The target is a Bro-N domain-containing protein from Eubacteriales, possibly a single domain of it: MSELQVFTNPEFGQVRTVTIEEEPWFVGKDVAVALGYESPRAAVSKKVDPEDKGVSEMETPSGKQQMTIINESGLYALIFGSKLESAKRFKHWVTHDVLPAIRKTGSYSIIPKARALTTDDYMKAAQLAATCRNERLPYVLGFLEQAGFNIPEVTATPPALDGPVDCTEIQRLMDERGISVTELSKLTNICKASLSYYKRGIYKPNRERYRIIIDALT

The starting design is a 69-residue minibinder: SAARQRRYAVYILRRALTPENAYERVREFLDVIDRNRLPPEARREIAEGAEDAVRGLSAEALRAVERFQ

In silico complex, binder last:
Amino acid sequence: MSELQVFTNPEFGQVRTVTIEEEPWFVGKDVAVALGYESPRAAVSKKVDPEDKGVSEMETPSGKQQMTIINESGLYALIFGSKLESAKRFKHWVTHDVLPAIRKTGSYSIIPKARALTTDDYMKAAQLAATCRNERLPYVLGFLEQAGFNIPEVTATPPALDGPVDCTEIQRLMDERGISVTELSKLTNICKASLSYYKRGIYKPNRERYRIIIDALT
Amino acid sequence: SAARQRRYAVYILRRALTPENAYERVREFLDVIDRNRLPPEARREIAEGAEDAVRGLSAEALRAVERFQ
């Protein structure tokens, strides 16, 4: 049973699609309208080979209708015949970039092949991630992944301690053991300013630092 | 959150550091942070992350982070 889907492309609009035997088929009229043909049904009839056409029954607001569908080969036939500027840009891209690349190297990738990323590349990525606005971070990380950076999933956290980070526990343990901020700094390699803030409850350490501090005090 | 965002930057920074380059690169990283005039909380979170990133790699880099704070 084929499920109706609507493919939306910013340059071509909406095209109804169905999947048949794991291959995409498109409503021919929708494609021809999107590509600017003045007579959409005539364009499908004239420009798409018979083996690239079929018929599918589809639900519409006015009931079930028989629709001419075209496969991917038929889609390209309509694109290459279109006078629409976006179709001409697509045709140019395929003929000047995609097909020559396939002929010369055996493949073409929309995602650029990752070159070996250098430590300089990682420095620039770290700077970008540190300084971007919070609301932009998901987009920045997505872009870095597309560029080939290995970005770990943030939800991977160390095993949680039962209960929250507790700065009063830090203060209690330091007092109990008679350990100064200076001594704790030497034991943990955390700077004295940060430890002073944690002890006084002005800031909370992250869970990694909390574990380090508690381990040093017990 | 701002703390979560800064953890991503620290993870990426760690991939750029070796014992040999940690001092120079941490200084460069912190200079970029200074020029961007981040809020004090964000600046502190980044400094803590940079400190963690250089721990065990370079005592000289660690001292540079301490001076930044």

The site centres on a target helix running from Thr119 to Thr131, with Asn134, several leucines and a loop around Ile151 nearby. Binder helix 1 lies along its largely nonpolar side, and binder helix 2 meets Thr119, Asp120, Met123 and Gln127. All structures and outcomes here are computed predictions, untested by experiment. Each round makes swaps in the best binder so far, called the parent.

## Round 1: positions 5 and 29

Glutamine 5 to tyrosine is paired with phenylalanine 29 to tyrosine. Gln5, in helix 1, hydrogen-bonds to the target backbone at Ala129 and Cys132 and touches Leu137. Phe29, in helix 2, covers the target's Ala126, Gln127 and Ala130.

The model says the pair weakens the interface, and the parent stays. The variant cannot be placed reliably, so its contacts are unknown. Losing the amide at 5 or adding a hydroxyl against a mostly nonpolar surface at 29 could each be responsible.

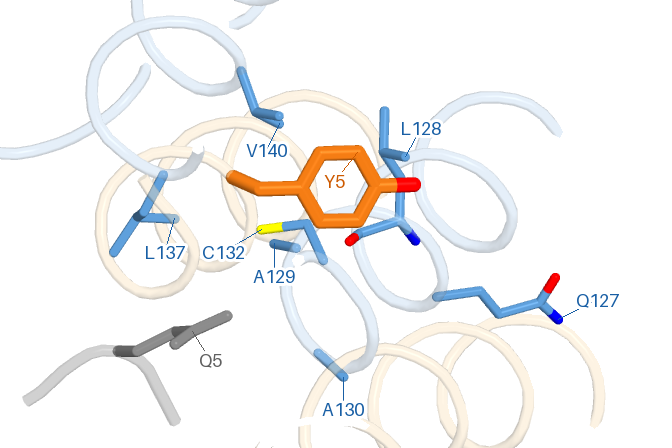
Glutamine 5 to tyrosine, overlaid near target Ala129, Cys132 and Leu137, with the old side chain gray, the new one orange and target residues blue. The close-ups each come from a single predicted structure, whose polar contacts are dashed; the description keeps to bonds found in a majority of the models.

## Round 2: positions 25 and 48

The swaps are arginine 25 to tyrosine and glutamate 48 to leucine. Arg25, in helix 2, hydrogen-bonds to the target's Thr119, forms a salt bridge with Asp120 and rests against Met123. Glu48, in helix 3, has no consistent target contact.

This form is predicted to perform on a par with the parent and is not carried forward. The binder shifts, and Tyr25 bonds to Thr119 and the Asp120 backbone while still touching Met123. Leu48 stays clear of the target. A ring with a polar tip may therefore make up for the lost salt bridge.

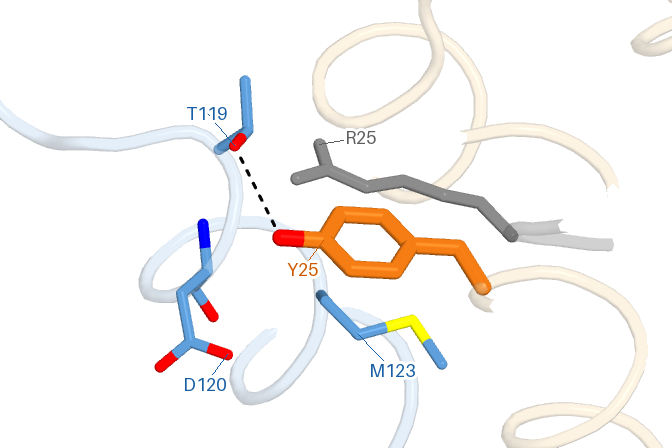
Arginine 25 to tyrosine beside target Thr119, Asp120 and Met123.

## Round 3: position 7

The swap is arginine 7 to tyrosine, in helix 1. Arg7 only grazes the target's Thr157.

All told, the variant is predicted to bind much more strongly, and it becomes the parent. Tyr7 lies against the target's Pro152 in an adjusted pose. The binder's Ser1 backbone and Gln5 gain hydrogen bonds to Asn134, and Gln5 gains one to the Ala130 backbone, while Arg25 loses its bond to the Thr119 backbone. Aromatic rings stack well on proline, which probably helps seat this end of the helix.

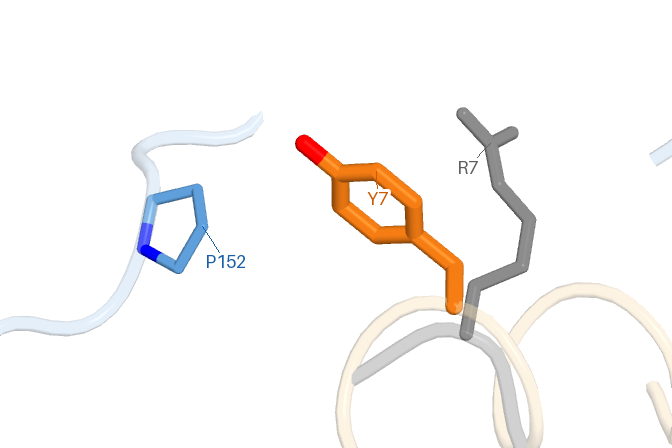
Arginine 7 to tyrosine beside target Pro152.

## Round 4: position 15

The swap is arginine 15 to leucine, in helix 1. Arg15 lies against the target's Tyr122.

The model says the swap weakens the interface, so it is dropped. Leu15 still touches Tyr122, but the binder moves, and its Leu13, Glu28 and Leu38 lose their contacts with Ala126, Met123 and Thr131, respectively. A long side chain with a charged tip may suit this tyrosine better than a short, branched one.

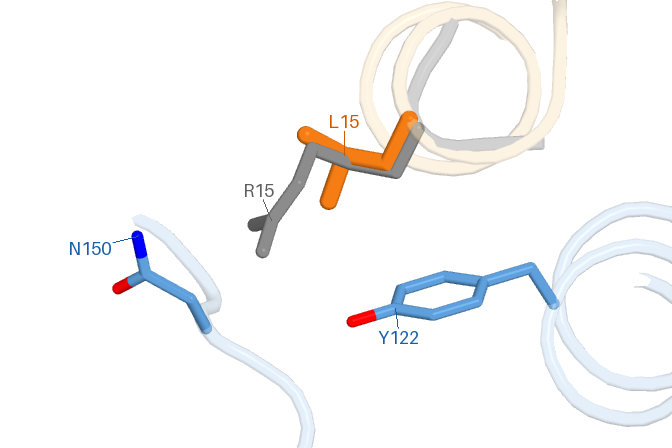
Arginine 15 to leucine near target Tyr122 and Asn150.

## Round 5: position 25

The swap is arginine 25 to phenylalanine. In this parent, Arg25 keeps its hydrogen bond to the target's Thr119, its salt bridge with Asp120 and its contact with Met123.

This form is predicted to perform far worse than the parent. Phe25 touches Thr119 and Met123 but makes no polar bonds, and as the pose shifts, binder Ala16 leaves Met123. Tyrosine was tolerated here, although in an earlier parent and with a second swap. The position thus seems to need a hydrogen-bonding tip more than a charge.

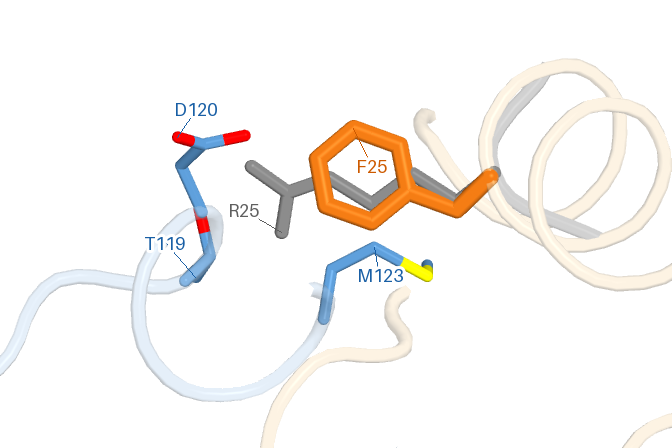
Arginine 25 to phenylalanine beside target Thr119, Asp120 and Met123.

## Round 6: position 33

The swap is isoleucine 33 to lysine, in helix 2. Ile33 makes only glancing contact with the target's Ala130 and Thr131.

Overall, the variant is predicted to bind much more weakly, and no dependable pose emerges. Such light contacts do not explain so large a loss. Lysine may bring an unpaired charge into the interface or disturb the binder's own packing.

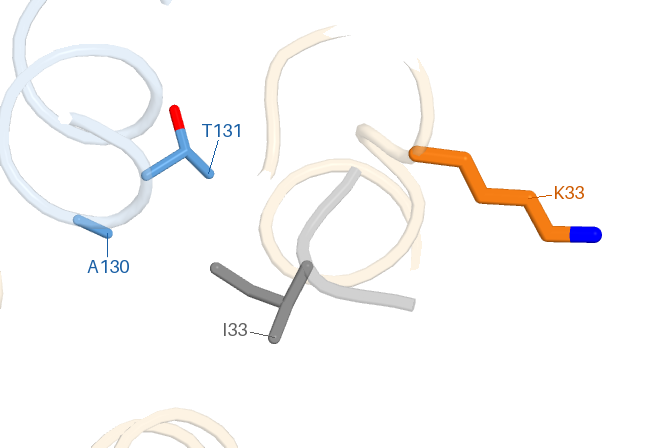
Isoleucine 33 to lysine, overlaid near target Ala130 and Thr131.

## Round 7: positions 8 and 28

Tyrosine 8 to threonine is paired with glutamate 28 to leucine. Tyr8, in helix 1, spans the target's Leu141, Ile151, Pro152 and Val154. Glu28, in helix 2, touches Met123.

The model says the pair greatly weakens the interface, and it leaves the binder's placement uncertain. Threonine is probably too small to cover the hydrophobic patch under Tyr8, and it favors helices less, but the two swaps cannot be separated.

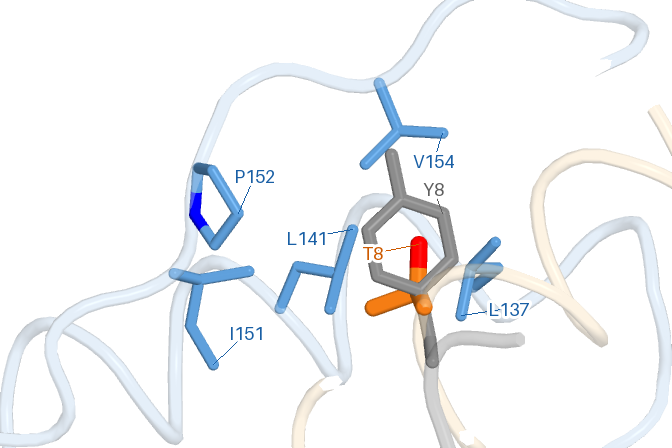
Tyrosine 8 to threonine near target Leu141, Ile151, Pro152 and Val154.

## Round 8: position 5

The swap is glutamine 5 to tryptophan. Gln5 now hydrogen-bonds to the target's Asn134 and to the backbone of Ala129, Ala130 and Cys132, and it touches Leu137.

This form is predicted to perform far worse than the parent. Trp5 rests on Leu137 and Pro138 with none of those bonds. In the shifted pose, binder Arg6 bonds to Ala130 and Asn134, but Ser1 loses Asn134, Tyr7 loses Pro152 and Leu13 loses Ala126. The likely reason is that a slim amide can satisfy the backbone exposed at the end of the target helix, whereas a bulky ring cannot.

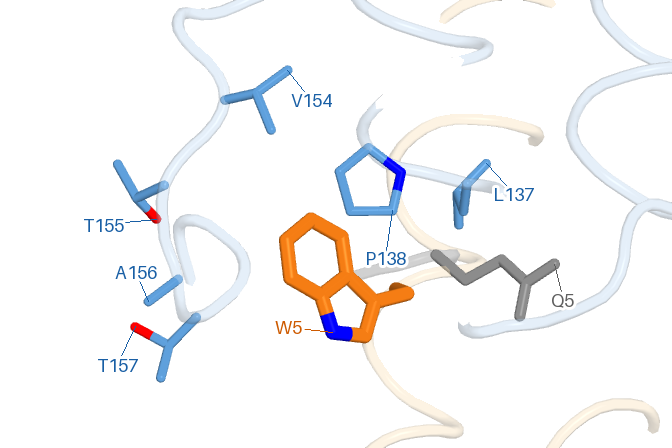
Glutamine 5 to tryptophan near target Leu137, Pro138 and Val154.

## Round 9: positions 4 and 5

The swaps are arginine 4 to glutamate and glutamine 5 to methionine, both in helix 1. Arg4 brushes the target's Leu137, Val154, Pro158 and Thr218, while Gln5 holds the hydrogen bonds just described.

All told, the variant is predicted to bind much more weakly. The binder moves, with Glu4 touching the target's Leu161 and Met5 touching Asn134. Binder Ser1 loses Asn134, and Leu38 loses Thr131. Methionine is close to glutamine in size but lacks its amide, a plausible cause that this pair alone cannot establish.

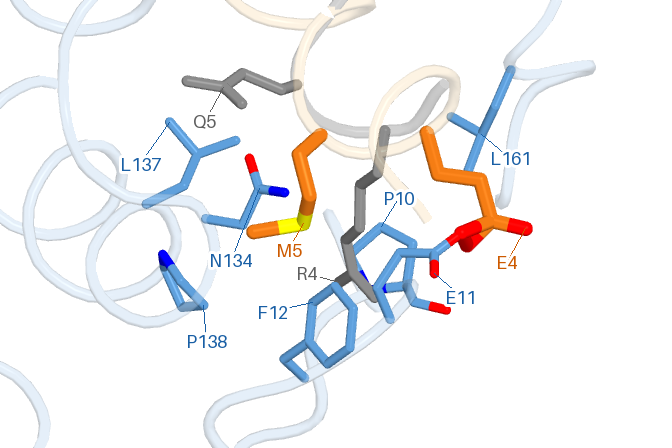
Arginine 4 to glutamate and glutamine 5 to methionine near target Asn134, Leu137, Pro138 and Leu161.

## Round 10: position 4

Arginine 4 to glutamate is now made alone, replacing the side chain that brushes the target's Leu137 and Val154.

The model says this swap weakens the interface, though less than the previous pair. Glu4 only skims Leu137, and the shifted binder loses its Tyr8 contact with Val154 and its Leu38 contact with Thr131. No salt bridge is broken, so the cause is unclear. The comparison suggests that Met5 added to the loss in round 9.

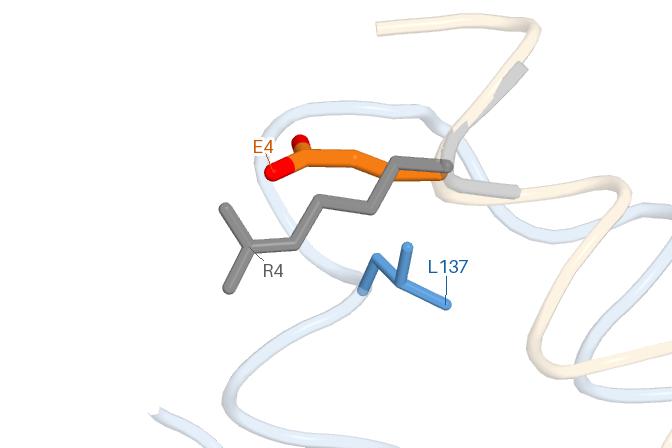
Arginine 4 to glutamate beside target Leu137.

## Round 11: positions 16 and 25

Alanine 16 to glycine is paired with arginine 25 to lysine. Ala16, in helix 1, sits against the target's Tyr122 and Met123, while Arg25 bonds to Thr119 and Asp120.

This form is predicted to perform worse than the parent. Gly16 scarcely reaches the target, and Lys25 retains only Met123. Binder Tyr8 gains a bond to the Pro152 backbone, but Glu28 and Leu38 lose their contacts. Either swap could be the cause: glycine removes a methyl group and loosens helices, and lysine keeps the charge without reproducing arginine's bonds.

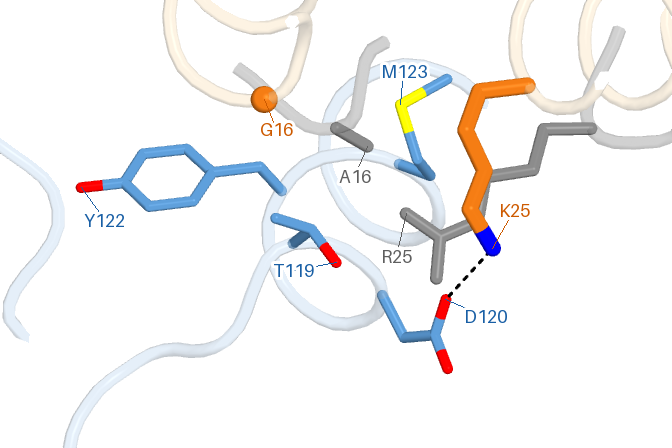
Alanine 16 to glycine and arginine 25 to lysine beside target Thr119, Asp120, Tyr122 and Met123.

## Round 12: position 11

The swap is tyrosine 11 to serine, in helix 1. Tyr11 touches the target's Pro152.

On balance, the variant is predicted to bind about as strongly, and the parent stays. Ser11 still touches Pro152. The ring may be dispensable here because binder Tyr7 and Tyr8 also cover that proline.

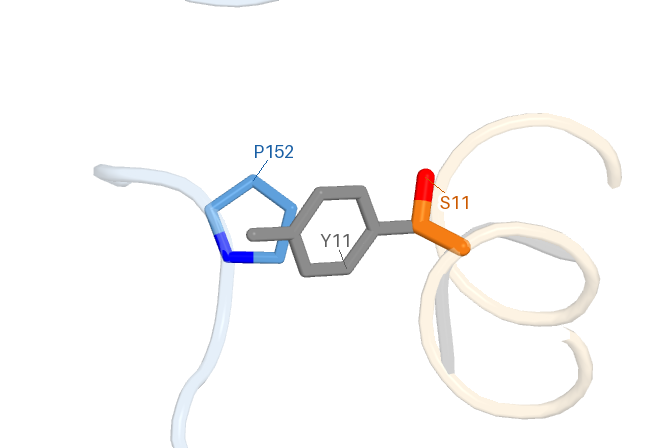
Tyrosine 11 to serine beside target Pro152.

## Round 13: position 16

The swap is alanine 16 to isoleucine, at the contact with the target's Tyr122 and Met123.

The model says the swap weakens the interface. Ile16 also reaches Thr119, but the pose changes. Binder Phe29 gains Met123, and Glu28 gains a backbone bond to Gln127 while approaching the like-charged Asp120. Along helix 1, Gln5 loses Leu137, Tyr8 loses Val154 and Leu13 loses Ala126. The branched side chain probably wedges the helix out of its close fit.

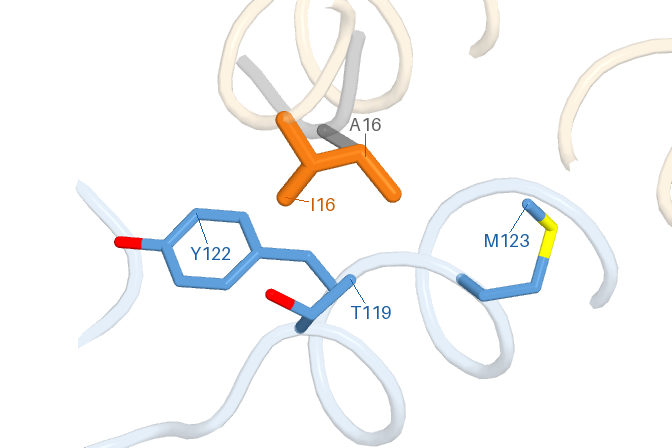
Alanine 16 to isoleucine beside target Thr119, Tyr122 and Met123.

## Round 14: positions 28 and 29

The swaps are glutamate 28 to methionine and phenylalanine 29 to valine. Glu28 touches the target's Met123, and Phe29 covers Ala126, Gln127 and Ala130.

This form is predicted to perform far worse than the parent, and its pose is unreliable. Valine may leave a gap over the small target alanines. However, both variants lacking Glu28 fare badly, so that swap may also contribute.

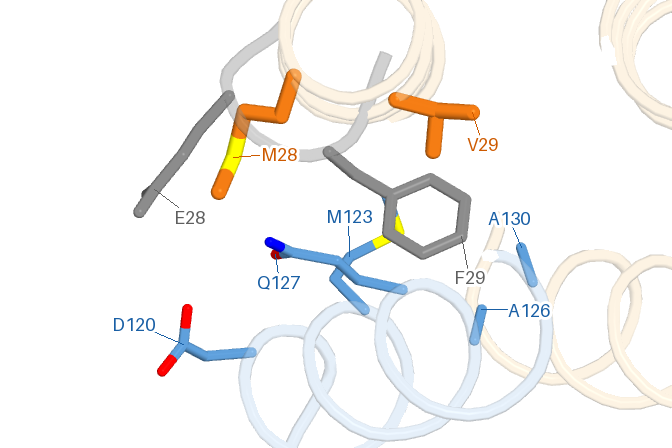
Glutamate 28 to methionine and phenylalanine 29 to valine near target Met123, Ala126, Gln127 and Ala130.

## Round 15: positions 29 and 38

Phenylalanine 29 to tyrosine is paired with leucine 38 to phenylalanine. Phe29 lies over the target's Ala126, Gln127 and Ala130, and Leu38, in the loop after helix 2, touches Thr131.

All told, the variant is predicted to bind much more weakly, with no trustworthy placement. As in round 1, a hydroxyl at 29 may lack room or a partner, though a larger ring at 38 could also interfere.

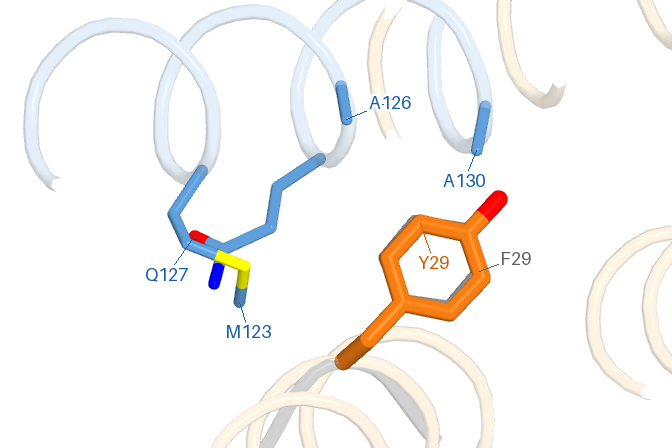
Phenylalanine 29 to tyrosine, overlaid near target Ala126, Gln127 and Ala130.

## Round 16: positions 12 and 42

The swaps are isoleucine 12 to phenylalanine and alanine 42 to glutamine. Ile12, in helix 1, touches the target's Tyr122, Ala125, Ala126 and Ile151. Ala42, in helix 3, has no lasting target contact.

The model says the pair strengthens the interface, and the variant becomes the parent. Phe12 keeps the old contacts and extends to Ala129, Leu141, Leu144 and Phe149. Gln42 hydrogen-bonds to the backbone of Ala130 and Cys132, while Gln5 gives up its bond to Ala130. As the pose adjusts, binder Tyr7 reaches Val154, and Tyr8 and Tyr11 bond to the backbone of Pro152 and Asn150, respectively. A better-filled pocket and an added amide at the helix end are both plausible causes, and neither is tested alone.

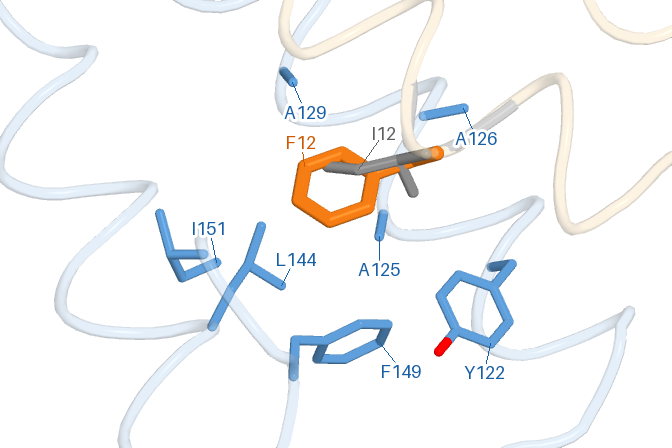
Isoleucine 12 to phenylalanine among target Tyr122, Ala125, Ala126, Ala129, Leu144, Phe149 and Ile151.

## The resulting design

The best design overall comes from round 16: SAARQRYYAVYFLRRALTPENAYERVREFLDVIDRNRLPPEQRREIAEGAEDAVRGLSAEALRAVERFQ

It carries arginine 7 to tyrosine, isoleucine 12 to phenylalanine and alanine 42 to glutamine. Its interface is modelled with confidence, and it is predicted to bind far better than the starting design.

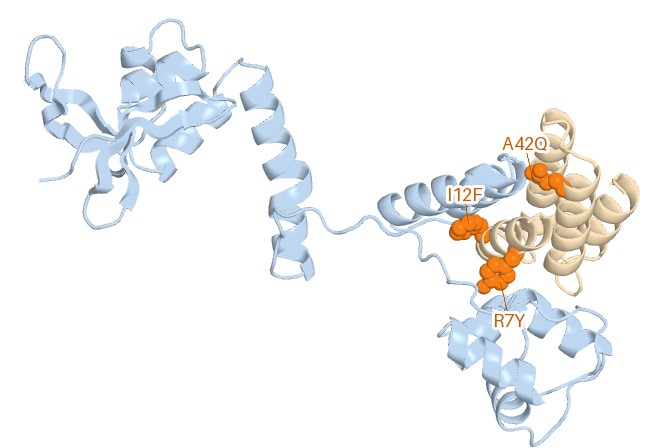
The whole complex, with the target pale blue, the binder pale orange and the side chains that differ from the start as orange spheres.

## What the target wants

The predictions favor aromatic side chains on the target's nonpolar surfaces. The clearest case is binder Tyr7 against Pro152. Tyr8 over Leu141 and Ile151, Phe12 in the pocket lined by Leu144 and Phe149, and Phe29 over Ala126 and Ala130 fit the same pattern, although these positions change only in paired swaps. Position 11 tolerates serine in the parent tested.

They also favor hydrogen-bonding groups at both ends of the target helix. Binder Gln5, joined by Gln42, engages the backbone from Ala129 to Cys132. Position 25 needs a tip that bonds to Thr119, as arginine and tyrosine do. Between these anchors, alanine suits the close approach at 16, and arginine is preferred at 4 and 15.

The changes to avoid are bulky or nonpolar replacements at 5, phenylalanine at 25, isoleucine at 16, lysine at 33, glutamate at 4 and leucine at 15. Paired swaps also argue, less firmly, against shrinking Tyr8 or replacing Glu28 or Phe29.